The target is PTS sugar transporter subunit IIA from Peptostreptococcaceae.

Target sequence, possibly one domain of the protein: MDYLDIKESVRFADHIGNISSPKQYILGLFDKNHFRCIKDKAKYKDILDSMSKCIVDEGACSPTYPKDVWERESYLSTIYTNGVAIPHPIEMTGNKNIISVALIQTDIIYENRVPKIIFMISLIKGNLELHKQISKYLSKIMANKDMVDMLNKSQSYEEFMYKLKIYLGG

Starting binder, a 65-residue minibinder: MSLLKKLFKKYKPKTTKEFLEVFKEAKEIVENSGESSSEIEEEFEDLIPADFPDYAEELREAAEQ

A model of the two together, with the target as the first chain:
Amino acid sequence: MDYLDIKESVRFADHIGNISSPKQYILGLFDKNHFRCIKDKAKYKDILDSMSKCIVDEGACSPTYPKDVWERESYLSTIYTNGVAIPHPIEMTGNKNIISVALIQTDIIYENRVPKIIFMISLIKGNLELHKQISKYLSKIMANKDMVDMLNKSQSYEEFMYKLKIYLGG
Amino acid sequence: MSLLKKLFKKYKPKTTKEFLEVFKEAKEIVENSGESSSEIEEEFEDLIPADFPDYAEELREAAEQ
């Protein structure tokens, strides 16, 4: 519906403070304190639980968030094409918008899937348009195995963000 | 929590076929109550790109049948 699409776009732009690119807002949701490189063997569950715990400990979402992420995983898996994982709950409970990153730089297998990059998402409740835009940009990464491999090889938050900004910015 | 999401929690669909069966049940429940399924259909179209982006083409093709 063109009218609803226009209305949603205007509200999204107002939320980010001016009529500016949603890409710039989304890039601002990444944070070095929610970034890690996984170099040692670990269970996928332990990685997700650790990332979830960091978000809960910051007071950024409901204490049920880790359980809700696993409930969502129990449907159609959130480990997607080329090893891009986007763990998230089916219902967002956040009081701020966060994208938490883990680069899996070791061989980890979960239910016949091989996660390489985790983009864990916690959003303010009811922000469906932002969720759609985040998934849209991350889908571009999913579609490009060379991009996934290039991002996965990053050794710091700054290197990861530099590469990400070039790809999503351009 | 929407009816569609409650049914996902109940059935825990693990395949695109099972996912679409849940969607069809949600529409049937609403229609049997005498209401339009348009809100369920709109939610489905919004949910795919947000929560299920990797499955989008398969889900949309199957829903057309």

All structures here are computed, and every effect on binding is judged from those models rather than measured.

With the binder mutation p.Phe52Lys in place, predicted binding is far weaker than for the starting design. Phe52 sits in a binder loop and rests against the target's Arg72 and Leu76, whereas the lysine variant has no reliable modelled pose. An aromatic ring suits both a leucine and the flat face of an arginine. Lysine probably gives up that fit while bringing a positive charge close to Arg72. The starting design remains the running best.

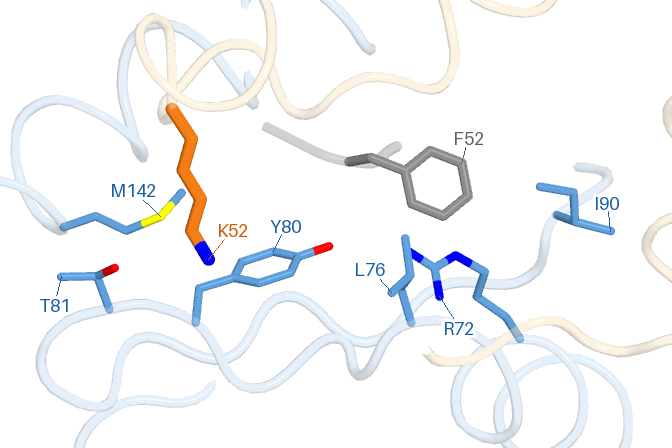
The p.Phe52Lys variant is overlaid on the earlier pose near target Arg72 and Leu76, with the old side chain gray, the new one orange and target residues blue. Dashes in these pictures mark polar contacts in a single prediction; the description keeps to bonds found in a majority of the models.

If p.Lys12Arg, p.Phe19Val and p.Ala62Glu are made together, binding is predicted to be better. In the loop after the binder's first helix, Arg12 keeps the lysine's salt bridge to target Glu71 and its contact with Tyr75, while packing against Glu71 and adding a hydrogen bond to Ser74. Val19, in the second helix, touches target Leu76 as the phenylalanine does. Position 62, in the fourth helix, has no lasting target contact with either side chain, and binder Lys5 stops packing against target Glu91. Arginine's broader hydrogen-bonding group is a plausible source of the gain, though its share is not isolated. All three mutations are carried forward.

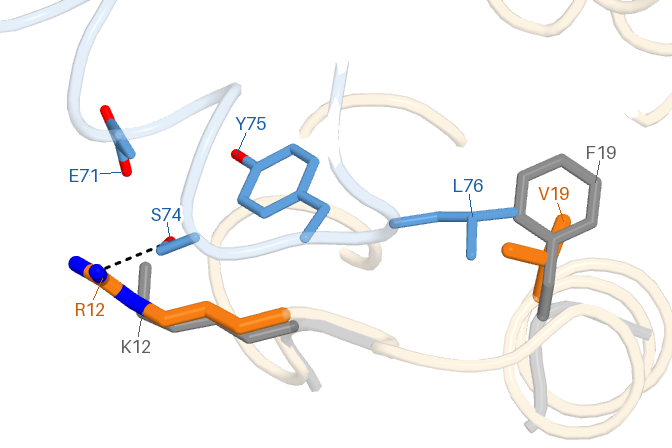
Mutations p.Lys12Arg and p.Phe19Val are shown with target Glu71, Ser74, Tyr75 and Leu76.

With p.Pro53Ser and p.Tyr55Val, the binder is expected to hold the target far less firmly. In the running best, these loop residues cover a largely nonpolar patch: Pro53 lies against target Tyr80, Ser135 and Met142, while Tyr55 meets Leu76 and Tyr80 and hydrogen-bonds to Arg113 and the Ser77 backbone. The variant cannot be placed with confidence. Serine may loosen the loop and valine lacks tyrosine's reach and hydroxyl, so either could be responsible. Neither is kept.

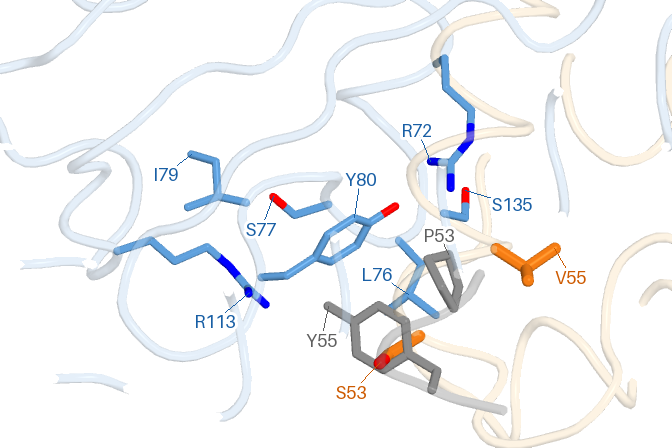
The variant with p.Pro53Ser and p.Tyr55Val is overlaid on the earlier pose beside target Leu76, Ser77, Tyr80, Arg113 and Ser135.

Making p.Asp51Met alone improves predicted binding. Asp51, at the end of the binder's third helix, forms a salt bridge with target Arg72 and a hydrogen bond with His88. Methionine gives these up but preserves the backbone hydrogen bonds to Arg72 and Tyr80, and it nestles against His88, Ile90 and His131. Binder Leu47 also gains contact with target Leu128. The site seems to reward nonpolar filling more than charge pairing, perhaps because a partly buried carboxylate pays heavily for shedding water. Met51 joins the running best.

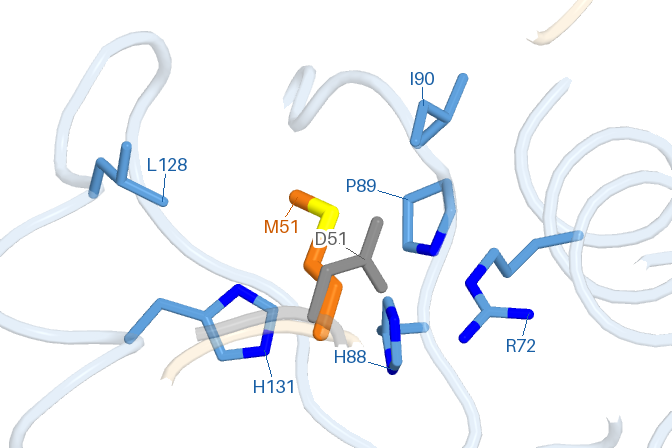
Mutation p.Asp51Met is shown among target Arg72, His88, Ile90 and His131.

With p.Thr16Ser and p.Phe44Tyr in place, modelled binding is stronger than for the running best. Position 16, in the binder's second helix, only grazes target Leu76 before and after, and position 44, in the third, has no persistent target contact in either form. Binder Val19 and Leu47 actually lose their packing against target Leu76 and Leu128, respectively. The contacts do not explain the gain, and both mutations are carried forward.

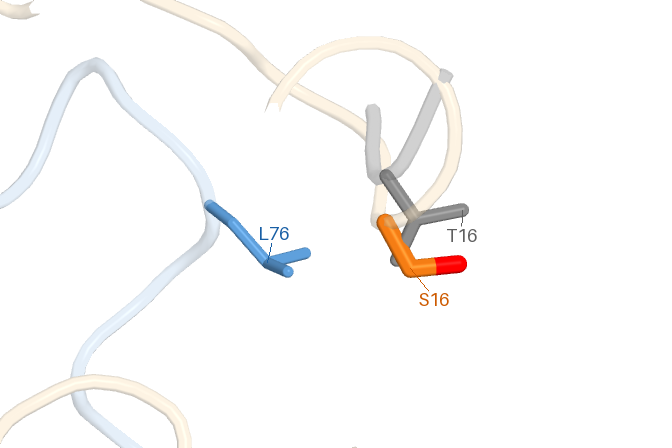
Mutation p.Thr16Ser is shown next to target Leu76.

If p.Asp46Glu, p.Leu47Ile and p.Tyr55Phe are made, predicted binding is much poorer. In the binder's third helix, Glu46 reproduces the aspartate's contact with target Leu128 and salt bridge to Lys132, and it stays near the like-charged Glu129. Ile47 brushes Leu128 as leucine does, and Phe55 retains the contact with target Leu76. These nearly identical contacts leave the drop unexplained, but they show that conservative substitutions are not automatically safe. The set is discarded.

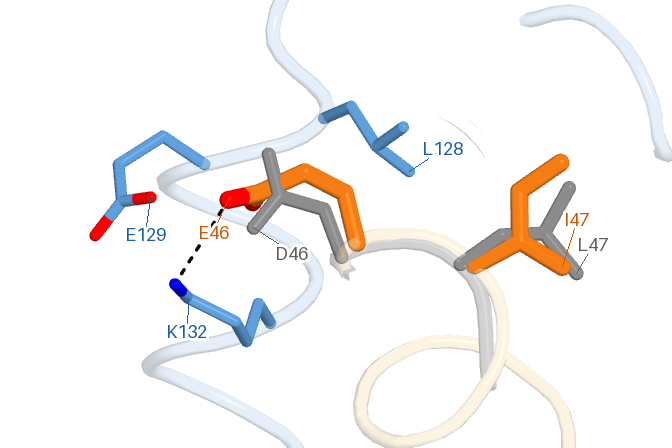
Mutations p.Asp46Glu and p.Leu47Ile are shown with target Leu128, Glu129 and Lys132.

With p.Asp46Asn and p.Phe52Arg, the binder is predicted to grip the target far less firmly, and no dependable pose emerges. Asparagine removes the charge that pairs binder position 46 with target Lys132. Arginine at 52 replaces the ring lying on target Arg72 and Leu76 with a positive side chain, echoing the earlier lysine variant. Both could contribute, and neither is retained.

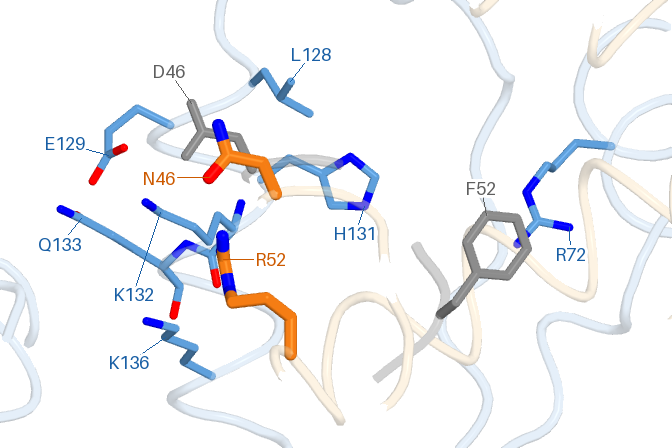
The variant with p.Phe52Arg and p.Asp46Asn is overlaid on the earlier pose near target Arg72, Leu128, Glu129 and Lys132.

If p.Glu43Leu, p.Leu47Lys and p.Phe52Leu were made, the models suggest that binding would be badly compromised. The binder adopts a different pose. Positions 43 and 47 of its third helix lose their light touch on target Leu128, and Leu52 merely skims target His131 instead of resting on Arg72 and Leu76. Leucine may be an inadequate substitute for the ring, but the accompanying mutations prevent a firm conclusion. The running best stands.

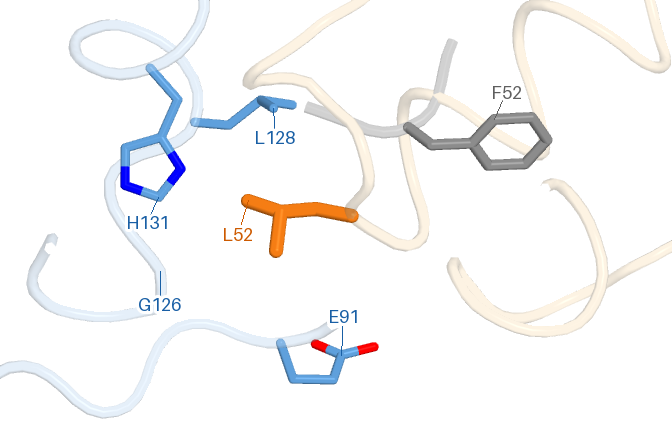
Mutation p.Phe52Leu is shown near target Leu128 and His131, with the old binder overlaid on the new pose.

With p.Arg12Lys, p.Lys14Arg and p.Leu47Ile in place, computed binding is far weaker than for the running best. Lys12 retains the salt bridge to target Glu71 and the contact with Tyr75, but no longer packs against Glu71. Arg14, in the same binder loop, keeps the hydrogen bond to the target's Ser74 backbone and adds contact with Tyr75 and a salt bridge to Glu111. Ile47 still only grazes target Leu128, while binder Pro53 loses target Met142. These modest shifts do not readily explain so large a fall, and an added salt bridge evidently guarantees nothing. None of the three is kept.

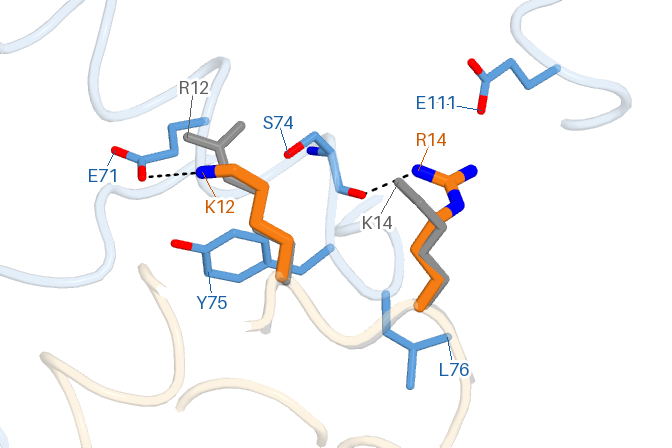
Mutations p.Arg12Lys and p.Lys14Arg are shown with target Glu71, Ser74, Tyr75 and Glu111.

If p.Glu43Leu and p.Pro49Asp are made, binding is likely to be far poorer, with no convincing pose in the prediction. In the running best, Glu43 hardly reaches target Leu128, while Pro49, late in the binder's third helix, leans on target Lys132. An aspartate might seem a natural partner for that lysine, but proline's ring and backbone constraint could matter more. Its effect cannot be separated from that of Leu43, and both mutations are dropped.

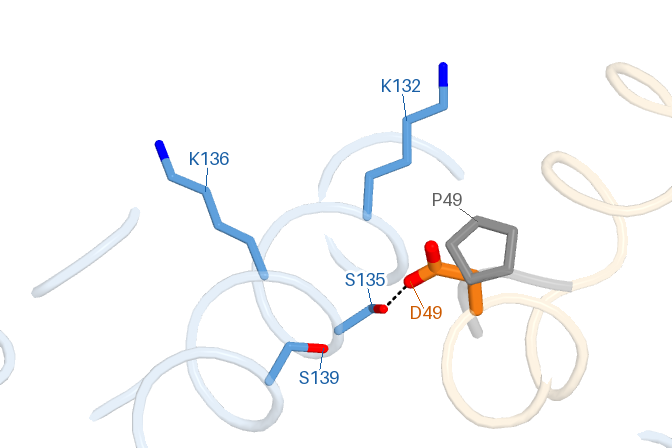
Mutation p.Pro49Asp is shown with target Lys132, Ser135, Lys136 and Ser139.

With p.Met1His, p.Arg12Thr and p.Leu47Met, the modelled binder holds the target much less firmly. It shifts to another pose, in which none of the three positions has a stable target contact. The N-terminal Met1 had touched target Glu91, Arg12 had engaged Glu71 and Tyr75, and Leu47 had brushed Leu128. Threonine is short and uncharged, so loss of the Glu71 salt bridge is a reasonable suspect, though not a proven one. The running best is unchanged.

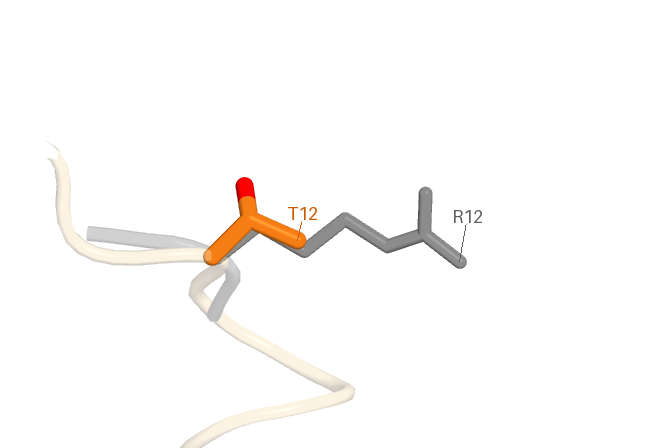
Mutation p.Arg12Thr is shown with the old binder overlaid on the new pose and no target residue close enough to draw.

If p.Asp54Tyr were made, binding would probably be severely compromised, and the prediction yields no trustworthy pose. Asp54, in the binder loop after the third helix, sits against target Tyr80 and Thr81 and hydrogen-bonds to both the backbone and side chain of Thr81. A compact carboxylate suits these closely spaced donors on a target strand. Tyrosine probably cannot reproduce that geometry and may crowd the site. Asp54 stays.

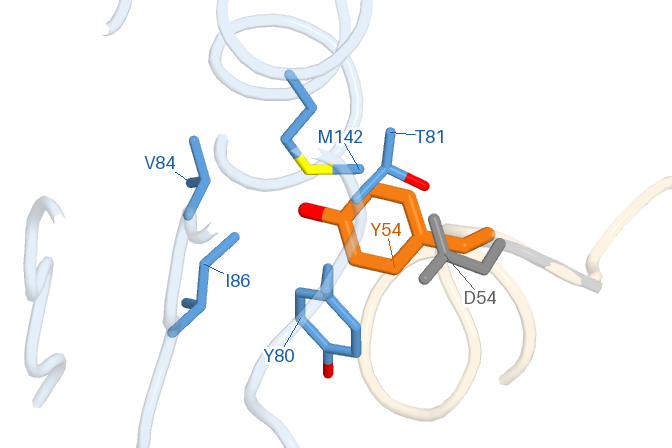
The p.Asp54Tyr variant is overlaid on the earlier pose near target Tyr80, Thr81, Val84 and Ile86.

With p.Asp46Glu alone in place, predicted binding is weaker than for the running best. Glu46 still touches target Leu128 and remains near the negative Glu129, but loses both the packing and the salt bridge with Lys132. That bridge survives in the earlier triple variant containing Glu46, so the longer side chain can make it, though perhaps less dependably. The milder decline here suggests that p.Leu47Ile, p.Tyr55Phe or both add to the triple variant's loss. Asp46 is retained.

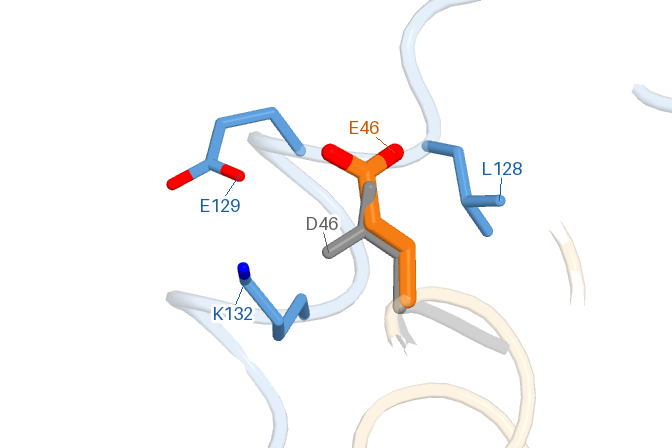
Mutation p.Asp46Glu is shown beside target Leu128, Glu129 and Lys132.

If p.Phe52Trp and p.Asp54Trp are made, binding is expected to be much poorer, and the binder has no well-defined pose. Trp52 remains aromatic but is larger than the ring that fits against target Arg72 and Leu76. Trp54 removes the carboxylate that bonds to target Thr81. The result agrees with the tyrosine variant at 54, so it says little about tryptophan at 52 alone. Both are set aside.

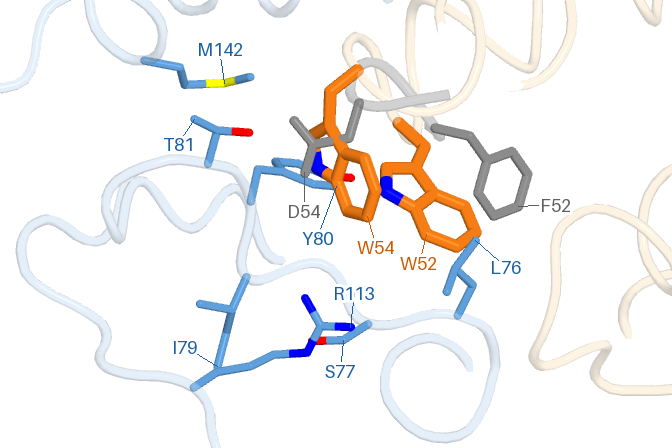
The variant with p.Asp54Trp and p.Phe52Trp is overlaid on the earlier pose near target Leu76, Tyr80, Thr81 and Met142.

With p.Phe8Trp and p.Asp46Tyr, the binder's predicted hold on the target is far looser. Trp8, in the first helix, keeps the phenylalanine's contact with target Ile90. Tyr46 leaves target Leu128 and Lys132 for Ile6, forfeiting the salt bridge. Elsewhere, binder Met51 loses target His88 and His131, binder Arg12 trades packing on Glu71 for a hydrogen bond to Ser74, and binder Glu43 approaches the like-charged target Asp2. Binder Leu47 regains Leu128, but the added bulk appears to unsettle more useful contacts. Neither mutation is adopted.

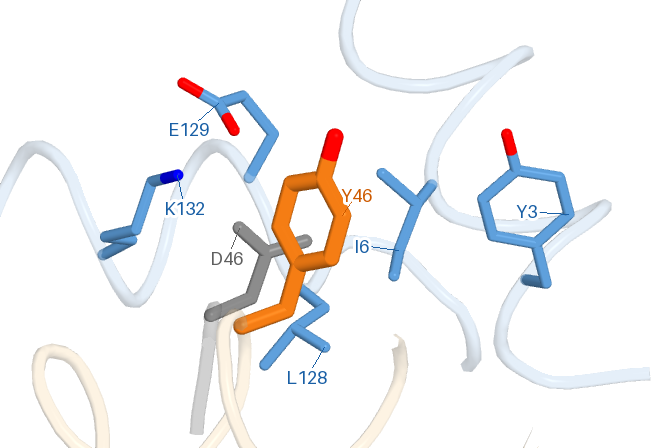
Mutation p.Asp46Tyr is shown with target Ile6, Leu128, Glu129 and Lys132.

If p.Leu47Asn were made, predicted binding would be sharply compromised, with the binder's placement left uncertain. Leu47 has only glancing contact with target Leu128, which hardly accounts for such a loss. It may instead support the binder's third helix, a job that polar asparagine, a poor helix former, would do badly. Leucine stays.

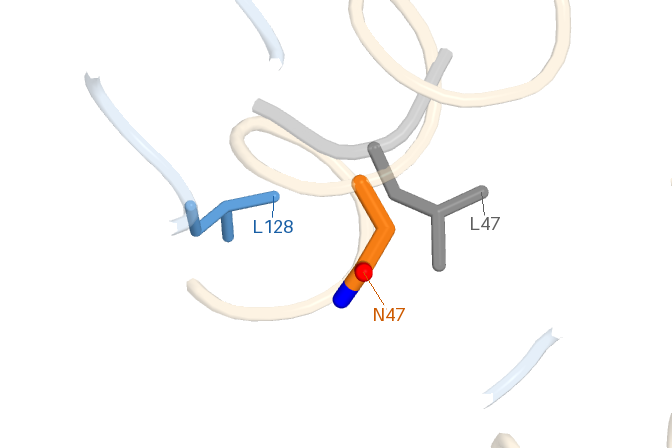
Mutation p.Leu47Asn is shown next to target Leu128.

With p.Glu43Phe, p.Asp46Trp and p.Phe52Trp in place, modelled binding is far weaker than for the running best, and no credible pose is found. Large aromatics replace a glutamate at the fringe of target Leu128, the aspartate paired with Lys132 and the phenylalanine on Arg72 and Leu76. Crowding and the missing salt bridge are plausible causes, but cannot be told apart. The mutations are not carried forward.

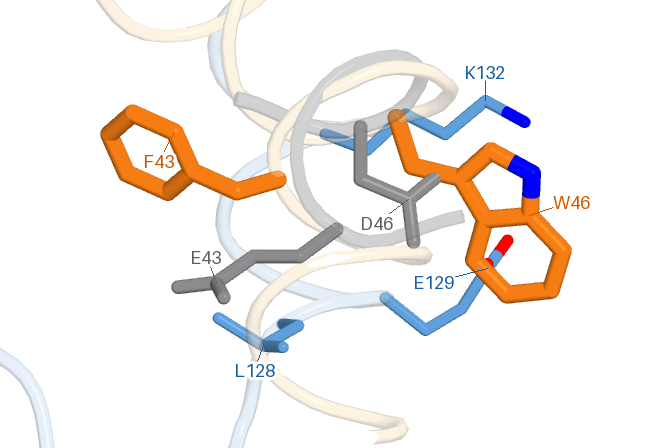
Mutations p.Asp46Trp and p.Glu43Phe are shown with target Leu128, Glu129 and Lys132.

The best design overall carries p.Lys12Arg, p.Thr16Ser, p.Phe19Val, p.Phe44Tyr, p.Asp51Met and p.Ala62Glu. It is predicted to bind far better than the starting design, and its interface is modelled with confidence.

Final sequence: MSLLKKLFKKYRPKTSKEVLEVFKEAKEIVENSGESSSEIEEEYEDLIPAMFPDYAEELREEAEQ

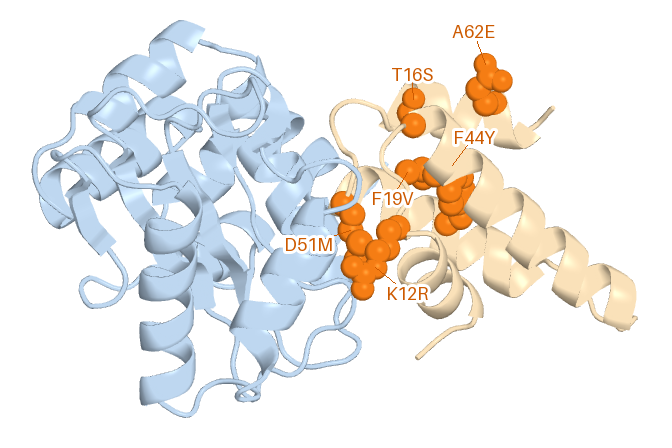
The whole final complex shows the target in pale blue and the binder in pale orange, with side chains that differ from the start as orange spheres.

The predictions favor an interface centered on binder positions 46 to 55. The clearest preferences, each supported by a single mutation, are methionine over aspartate at 51, against target His88, Ile90 and His131; phenylalanine at 52, on Arg72 and Leu76; aspartate at 54, bonding to Thr81; aspartate over glutamate at 46, pairing with Lys132; and leucine over asparagine at 47, despite its slight contact. Combined mutations give weaker support for keeping Pro49 against target Lys132, Pro53 against Tyr80 and Met142, and Tyr55 on Leu76. Binder Ala50, never varied, supplies backbone hydrogen bonds to target His131 and Ser135.

The models also favor a positively charged flank on the binder, with Arg12 and Lys9 facing target Glu71 and Lys5 facing Glu91. Alongside, binder Phe8 rests on target Ile90, while Pro13 and Lys14 bond to the target backbone at Leu76 and Ser74. The predictions argue against positive charge at 52, large aromatics at 46 or 54, and asparagine at 47. Every variant that replaces Leu47 or Phe52 fares far worse in the models, even with a similar side chain, although most carry other mutations too.